Client: The target is 8-oxo-dGTP diphosphatase from Caldimicrobium, with this sequence: MKKWTVVAGLIEKDGRILLVKRPKEKIDGGKWEFPGGKVEPGESLFSALKRELKEELGIEVLSAKPYLSTHGKAKDIEFELHLFRVESFLGEPKPLEAESSSFFTLDEALSLPLCEADEKLLKMLR

The starting design is an 85-residue minibinder: MLKELYEQAKSNHDDAGLGKLKNGDYILALYDEKDEAYITAVARKDDNGEWSFFVDMLTEEELKEKFGIENPEEFFKTVSEEDIN

This is the structural model for those sequences.
Amino acid sequence: MKKWTVVAGLIEKDGRILLVKRPKEKIDGGKWEFPGGKVEPGESLFSALKRELKEELGIEVLSAKPYLSTHGKAKDIEFELHLFRVESFLGEPKPLEAESSSFFTLDEALSLPLCEADEKLLKMLR
Amino acid sequence: MLKELYEQAKSNHDDAGLGKLKNGDYILALYDEKDEAYITAVARKDDNGEWSFFVDMLTEEELKEKFGIENPEEFFKTVSEEDIN
Repeated sequence: MKKWTVVAGLIEKDGRILLVKRPKEKIDGGKWEFPGGKVEPGESLFSALKRELKEELGIEVLSAKPYLSTHGKAKDIEFELHLFRVESFLGEPKPLEAESSSFFTLDEALSLPLCEADEKLLKMLR
Repeated sequence: MLKELYEQAKSNHDDAGLGKLKNGDYILALYDEKDEAYITAVARKDDNGEWSFFVDMLTEEELKEKFGIENPEEFFKTVSEEDIN
């Protein structure tokens, strides 16, 4: 069983939160999740968050704080998901790697096909 | 810290509640009727000294197994918001 550390960003706009849809060809393809990705060896959580959000959304995170975390499992991978509240950033989010992205209210988000770990976090936030 | 998350949860969920674990830590819970389980949050300090809230979804049986909580409905009414620092 592989074990990863994953970081993600909670990006809010006008009472809505940004989610991304996983590409159909990947594990859990078609499911929605918070934008983020795997922490690389030797990388701090904040550095991983900045790198992942630049790669996935094209934004430059200026400040973010740890917020929620949870344990998750996908196929043969166990992971800890660390959700950061993104306080400020430069640029406009675009789905550079995901199939799509959109801002949702929490009620709308919980009606989507969600990755399991992300669903737990959304239920705490609603 | 946990107080702020509780206030947010309570504003959206009348049944959000607080309890105190045997180790002295506080735990927030709200009940999810769809999955018939409690969504819980416990304050957790990482290796860098940063606080976050560890979220889990636990059935009544899992609450008993993990925390020794026999009656969640009563347990999560035992702590008021004012008892949290």

Where do they meet?

Consultant: The binder's fourth strand pairs with a target strand running from Pro66 to His71. Its first helix and middle strands cover the neighboring target helix, Glu119 to Leu125, and reach Arg126 just beyond. Residues we name below position 60 are the binder's, and the rest are the target's. Every structure and binding outcome here is computed, not measured.

Client: Each mutant is compared with the parent, the best design so far. Glu50, on the fourth strand, rests against target Pro66. Would E50M bind better or worse?

Consultant: Neither; the prediction is about the same, so the parent stays. Met50 also rests on Pro66, while Gln8 loses a hydrogen bond to Tyr67. The contact with proline apparently needs no charge.

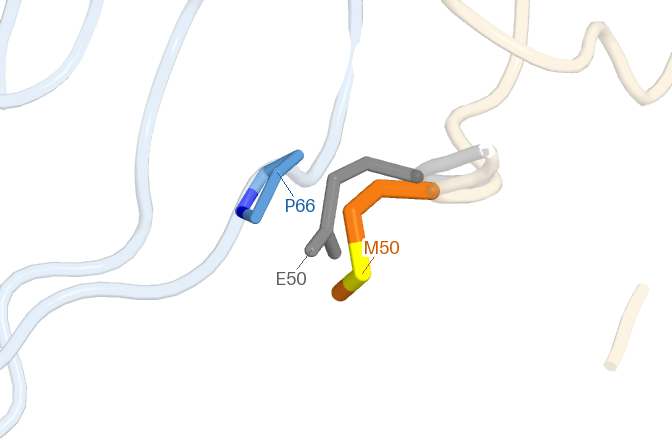
E50M beside target Pro66, with the old side chain in gray, the new one in orange and target residues in blue. In every panel, a dashed line is a polar contact in that particular model; the description keeps to bonds found in a majority of the models.

Client: Leu28, on the second strand, touches target Met124. Does L28F gain or lose affinity?

Consultant: It loses predicted affinity. Phe28 finds no lasting contact with the target, and the Gln8–Tyr67 and Glu50–Pro66 contacts disappear. The rigid ring probably fits this spot less well than leucine.

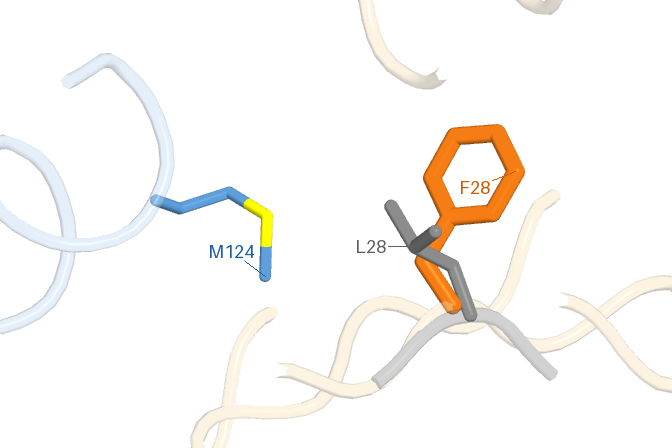
L28F near target Met124.

Client: Asn12, in the first helix, lies against target Arg126. Would N12F hurt binding?

Consultant: Yes, it's predicted to hurt. Phe12 moves to Met124, which Leu5 and Leu28 no longer touch, and Gln8 loses its hydrogen bond to the Leu125 backbone. The ring seems to win its hydrophobic contact by displacing existing ones.

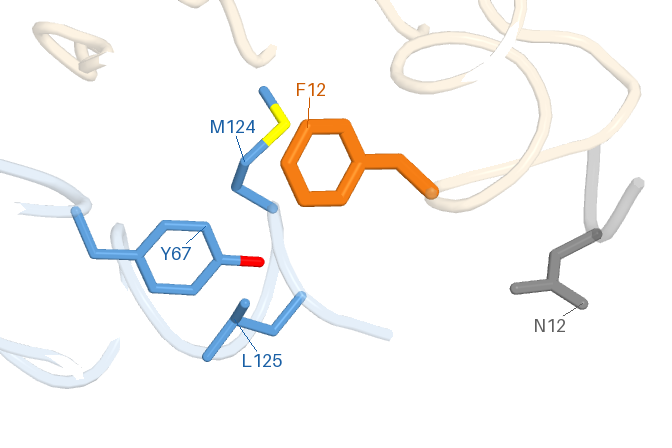
N12F with target Tyr67, Met124 and Leu125, the old binder laid onto the new pose.

Client: Phe53, on the fourth strand, packs against target Leu68 and pairs backbone to backbone with Tyr67 and Ser69. How does F53I alter the interaction?

Consultant: The modelled interaction is enhanced, and this mutant becomes the parent. Ile53 keeps the Leu68 contact and the Ser69 pairing, adds a hydrogen bond from its backbone to Ser69, and gives up the Tyr67 pairing. Met1 now reaches Tyr67 and Phe54 reaches Ser69. The Gln8–Tyr67 and Glu50–Pro66 contacts go, and Asp35 draws away from the like-charged Glu119. Beta-branched isoleucine favors strands and may seat this edge better.

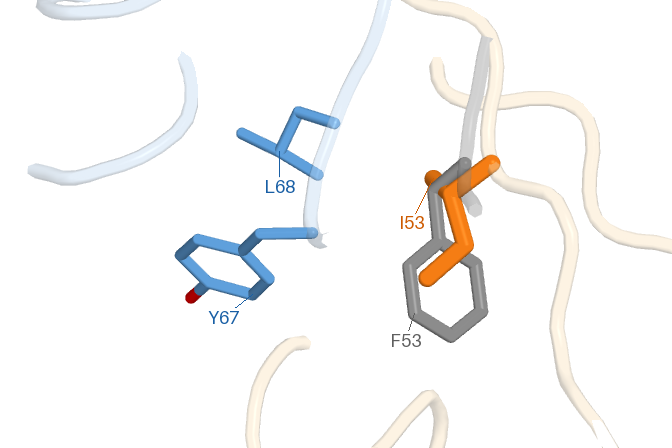
F53I beside target Tyr67 and Leu68.

Client: Leu5, in the first helix, sits on target Met124. Tell me whether L5K loses or gains affinity.

Consultant: It loses a great deal of predicted affinity. Lys5 still touches Met124 and even hydrogen-bonds to its backbone, but the Met1–Tyr67 and Asn12–Arg126 contacts go, as does Ile53's added bond to Ser69. Burying a charge among hydrophobic side chains likely costs more than new polar contacts repay.

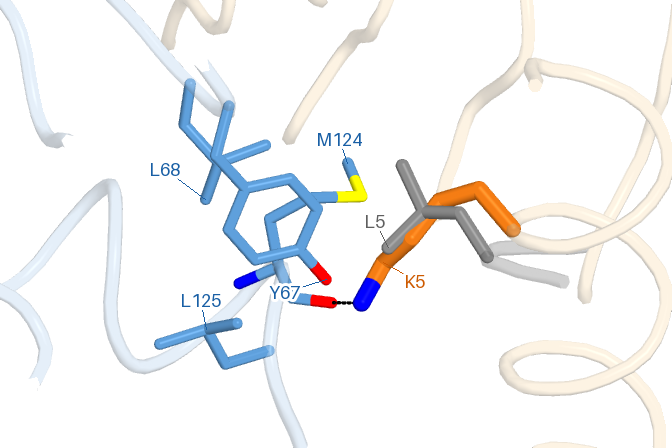
L5K with target Tyr67, Leu68, Met124 and Leu125.

Client: Leu30, on the second strand, also packs against target Met124. Would L30F bind better or worse than the parent?

Consultant: Better, by prediction, so it is carried forward alongside F53I. Phe30 holds Met124, although Leu28 loses touch with it and Asp35 is near Glu119 again. Aromatic rings pack well against methionine, and this position presumably has room for one.

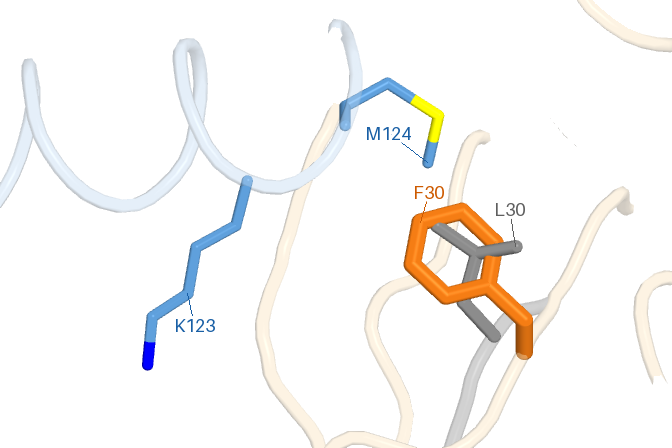
L30F beside target Lys123 and Met124.

Client: Gln8, in the first helix, hydrogen-bonds to the backbone of target Leu125. Does Q8M gain or lose affinity?

Consultant: Neither; computed affinity is conserved, and Gln8 stays. Met8 packs against Leu125, so a nonpolar contact seems to make up for the hydrogen bond.

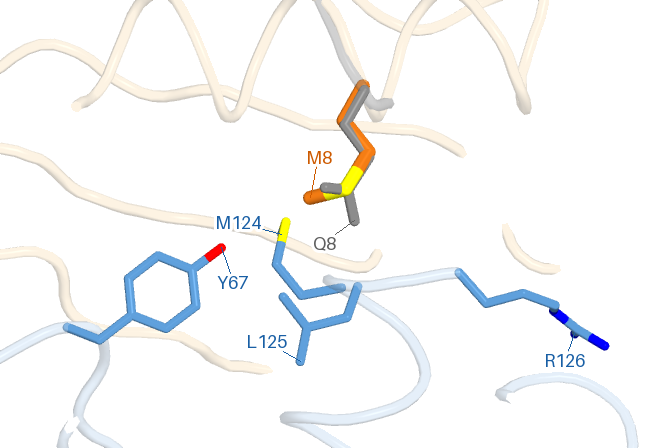
Q8M with target Tyr67, Met124, Leu125 and Arg126.

Client: Val55, on the fourth strand, touches target Leu68, Lys120, Leu121 and Met124, and its backbone bonds to Ser69 and Thr70. Would V55W hurt?

Consultant: Yes, it's predicted to hurt badly. The mutant has no reliably placed binding pose, so its contacts can't be described. Valine sits where the target's strand and helix meet, and tryptophan is probably too large to fit there while the backbones stay paired.

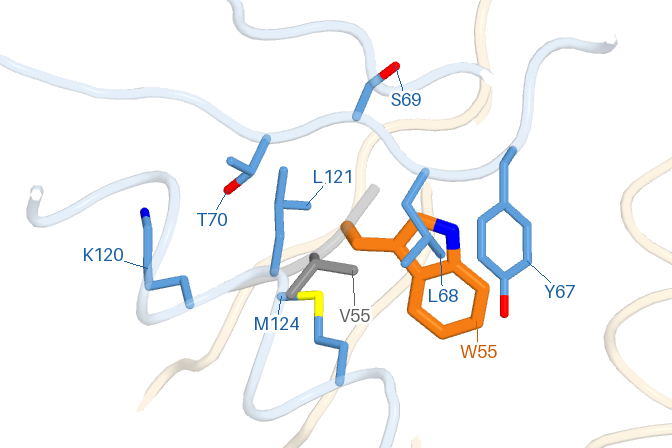
V55W with target Leu68, Ser69, Thr70, Lys120, Leu121 and Met124.

Client: Next door, Phe54 lies along target Ser69, Thr70 and His71. How does F54H alter the interaction?

Consultant: It leaves the predicted interaction essentially unaltered, and the parent stands. His54 covers the same residues and hydrogen-bonds to Ser69. This fairly polar surface appears to accept either ring.

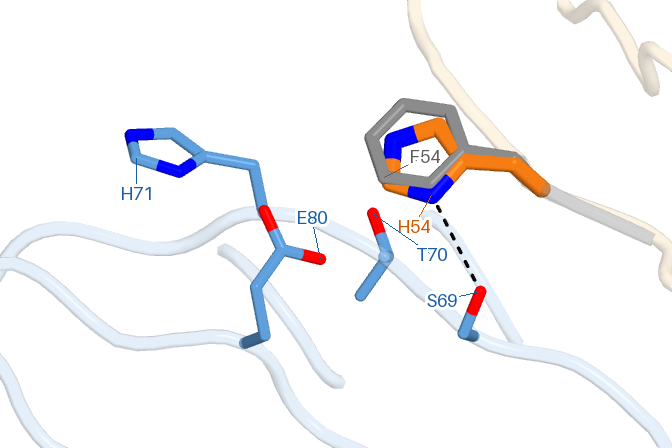
F54H with target Ser69, Thr70, His71 and Glu80.

Client: Glu7, in the first helix, has no steady contact with the target. Tell me whether E7R loses or gains affinity.

Consultant: It gains predicted affinity and joins F53I and L30F in the parent. Arg7 makes no steady contact either, so the contacts don't explain the gain. An effect on the helix or on overall charge is possible, but that is conjecture.

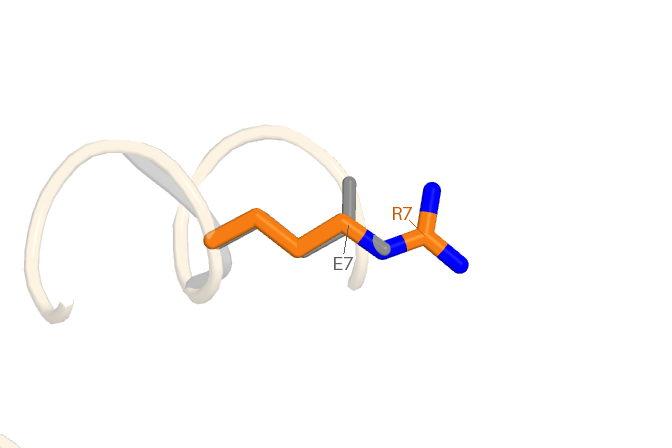
E7R, with no target residue close enough to be drawn.

Client: Back to Leu5, on target Met124. Would L5A bind better or worse?

Consultant: Worse than the parent, in the prediction. Ala5 falls short of the target, and Met1 leaves Tyr67. Ile53 trades its added Ser69 bond for pairing with Tyr67, while Ser52 bonds to Ser69 and Arg44 forms a salt bridge with Glu80. These gains evidently don't replace leucine's hydrophobic packing.

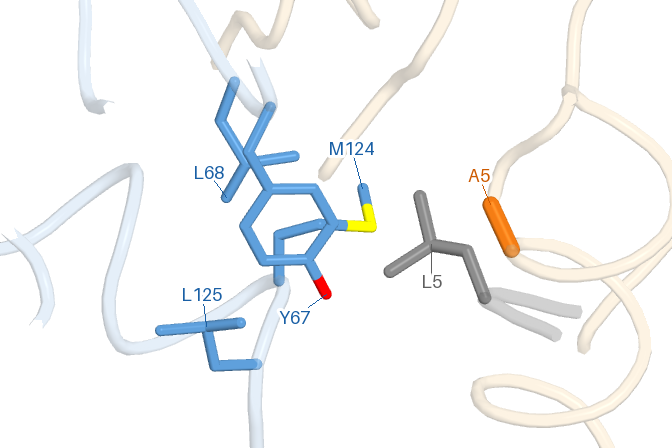
L5A with target Tyr67, Leu68, Met124 and Leu125.

Client: With that same Leu5–Met124 contact in the parent, does L5F gain or lose affinity?

Consultant: It loses computed affinity. Phe5 lies against Tyr67 and Leu68 instead of Met124. The Met1–Tyr67 contact, His13's packing on Arg126 and Ile53's added Ser69 bond all go. Taken with lysine and alanine, this suggests the position needs leucine's size and shape as well as its nonpolar character.

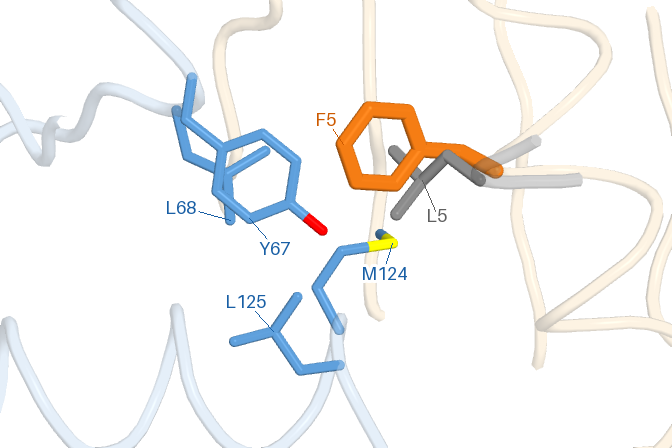
L5F with target Tyr67, Leu68, Met124 and Leu125.

Client: Phe30 rests on target Met124. Would F30V hurt?

Consultant: Yes, it's expected to weaken binding. Val30 makes no lasting contact with the target. Reach seems to matter here: valine falls short, leucine touches Met124, and phenylalanine does best of these.

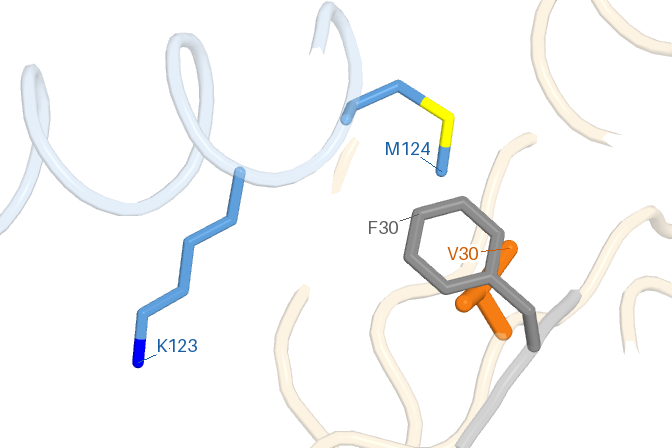
F30V near target Lys123 and Met124.

Client: Ser52, on the fourth strand, has no steady target contact in this parent. How does S52T alter the interaction?

Consultant: The modelled interaction is about the same, so serine stays. Thr52 doesn't engage the target either, and its extra methyl group presumably has nothing there to pack against.

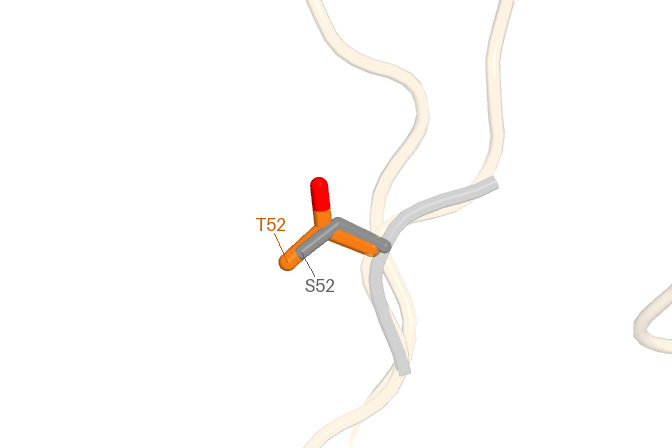
S52T, with no target residue near enough to be drawn.

Client: Phe54 still lies along target Ser69, Thr70 and His71. Tell me whether F54Y loses or gains affinity.

Consultant: Neither gain nor loss is predicted, and the parent is kept. Tyr54 preserves those contacts and hydrogen-bonds to the His71 backbone. That bond may simply replace one with water.

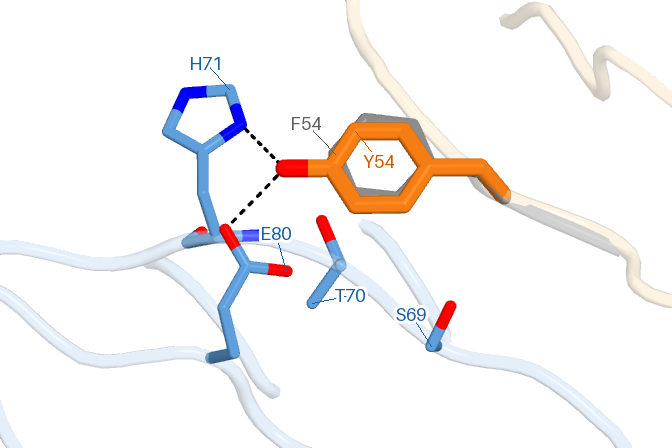
F54Y with target Ser69, Thr70, His71 and Glu80.

Client: From those same Phe54 contacts, would F54H bind better or worse now that the parent carries Arg7?

Consultant: Neither; the prediction is again about the same, and Phe54 remains. His54 packs on Thr70 and His71 and hydrogen-bonds to Ser69 and Glu80. A ring covering this surface seems to be enough, whatever polar bonds it adds.

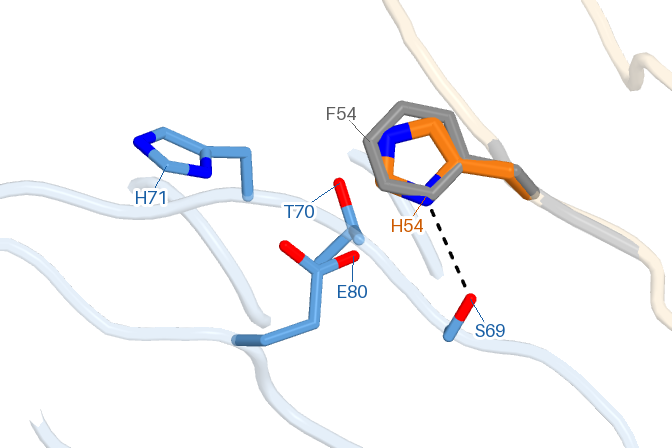
F54H in the Arg7 parent, with target Ser69, Thr70, His71 and Glu80.

Client: Ile39, on the third strand, packs against target Lys123 and Met124. Does I39A gain or lose affinity?

Consultant: Neither; predicted affinity is conserved, so the substitution isn't kept. Ala39 only grazes Met124, but Met57 now packs against Lys123, which may compensate.

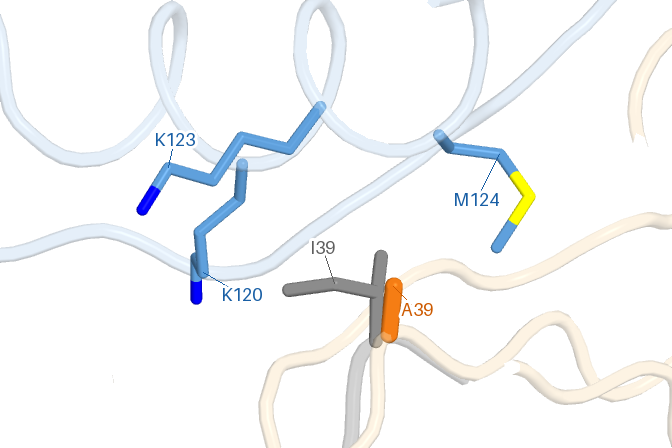
I39A with target Lys120, Lys123 and Met124.

Client: Which design is best overall?

Consultant: The one carrying E7R, L30F and F53I. It is predicted to bind far better than the start, with a confidently modelled interface. Its sequence is: MLKELYRQAKSNHDDAGLGKLKNGDYILAFYDEKDEAYITAVARKDDNGEWSIFVDMLTEEELKEKFGIENPEEFFKTVSEEDIN

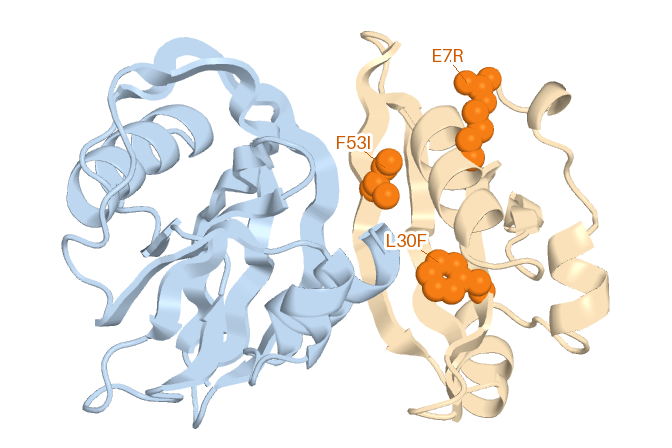
The final complex, with the target in pale blue, the binder in pale orange, and the side chains changed by E7R, L30F and F53I as orange spheres.

Client: What does this target want from a binder?

Consultant: The predictions favor a strand paired with the target's backbone at Ser69, next to a closely fitted hydrophobic patch around Met124. On the strand, they favor isoleucine at 53 against Leu68 and compact valine at 55 between the target's strand and helix. At 54, phenylalanine, tyrosine and histidine serve about equally. Around Met124, they favor leucine at 5 and an aromatic ring at 30, while position 39 tolerates alanine.

Polar contacts border this core in the final model. Asp32 and Asp35 form salt bridges with target Lys123, Asp56 with Lys120, and Glu4 with Arg85, while His13 bonds to the Arg126 backbone. No substitution tests those binder positions. Arginine is favored over glutamate at 7, for reasons that remain unclear.

The predictions argue most strongly against tryptophan at 55 and lysine at 5. They also disfavor phenylalanine at 5, 12 or 28, and shortened side chains at 5 or 30. In these models, fitting the core matters more than adding hydrogen bonds at its rim.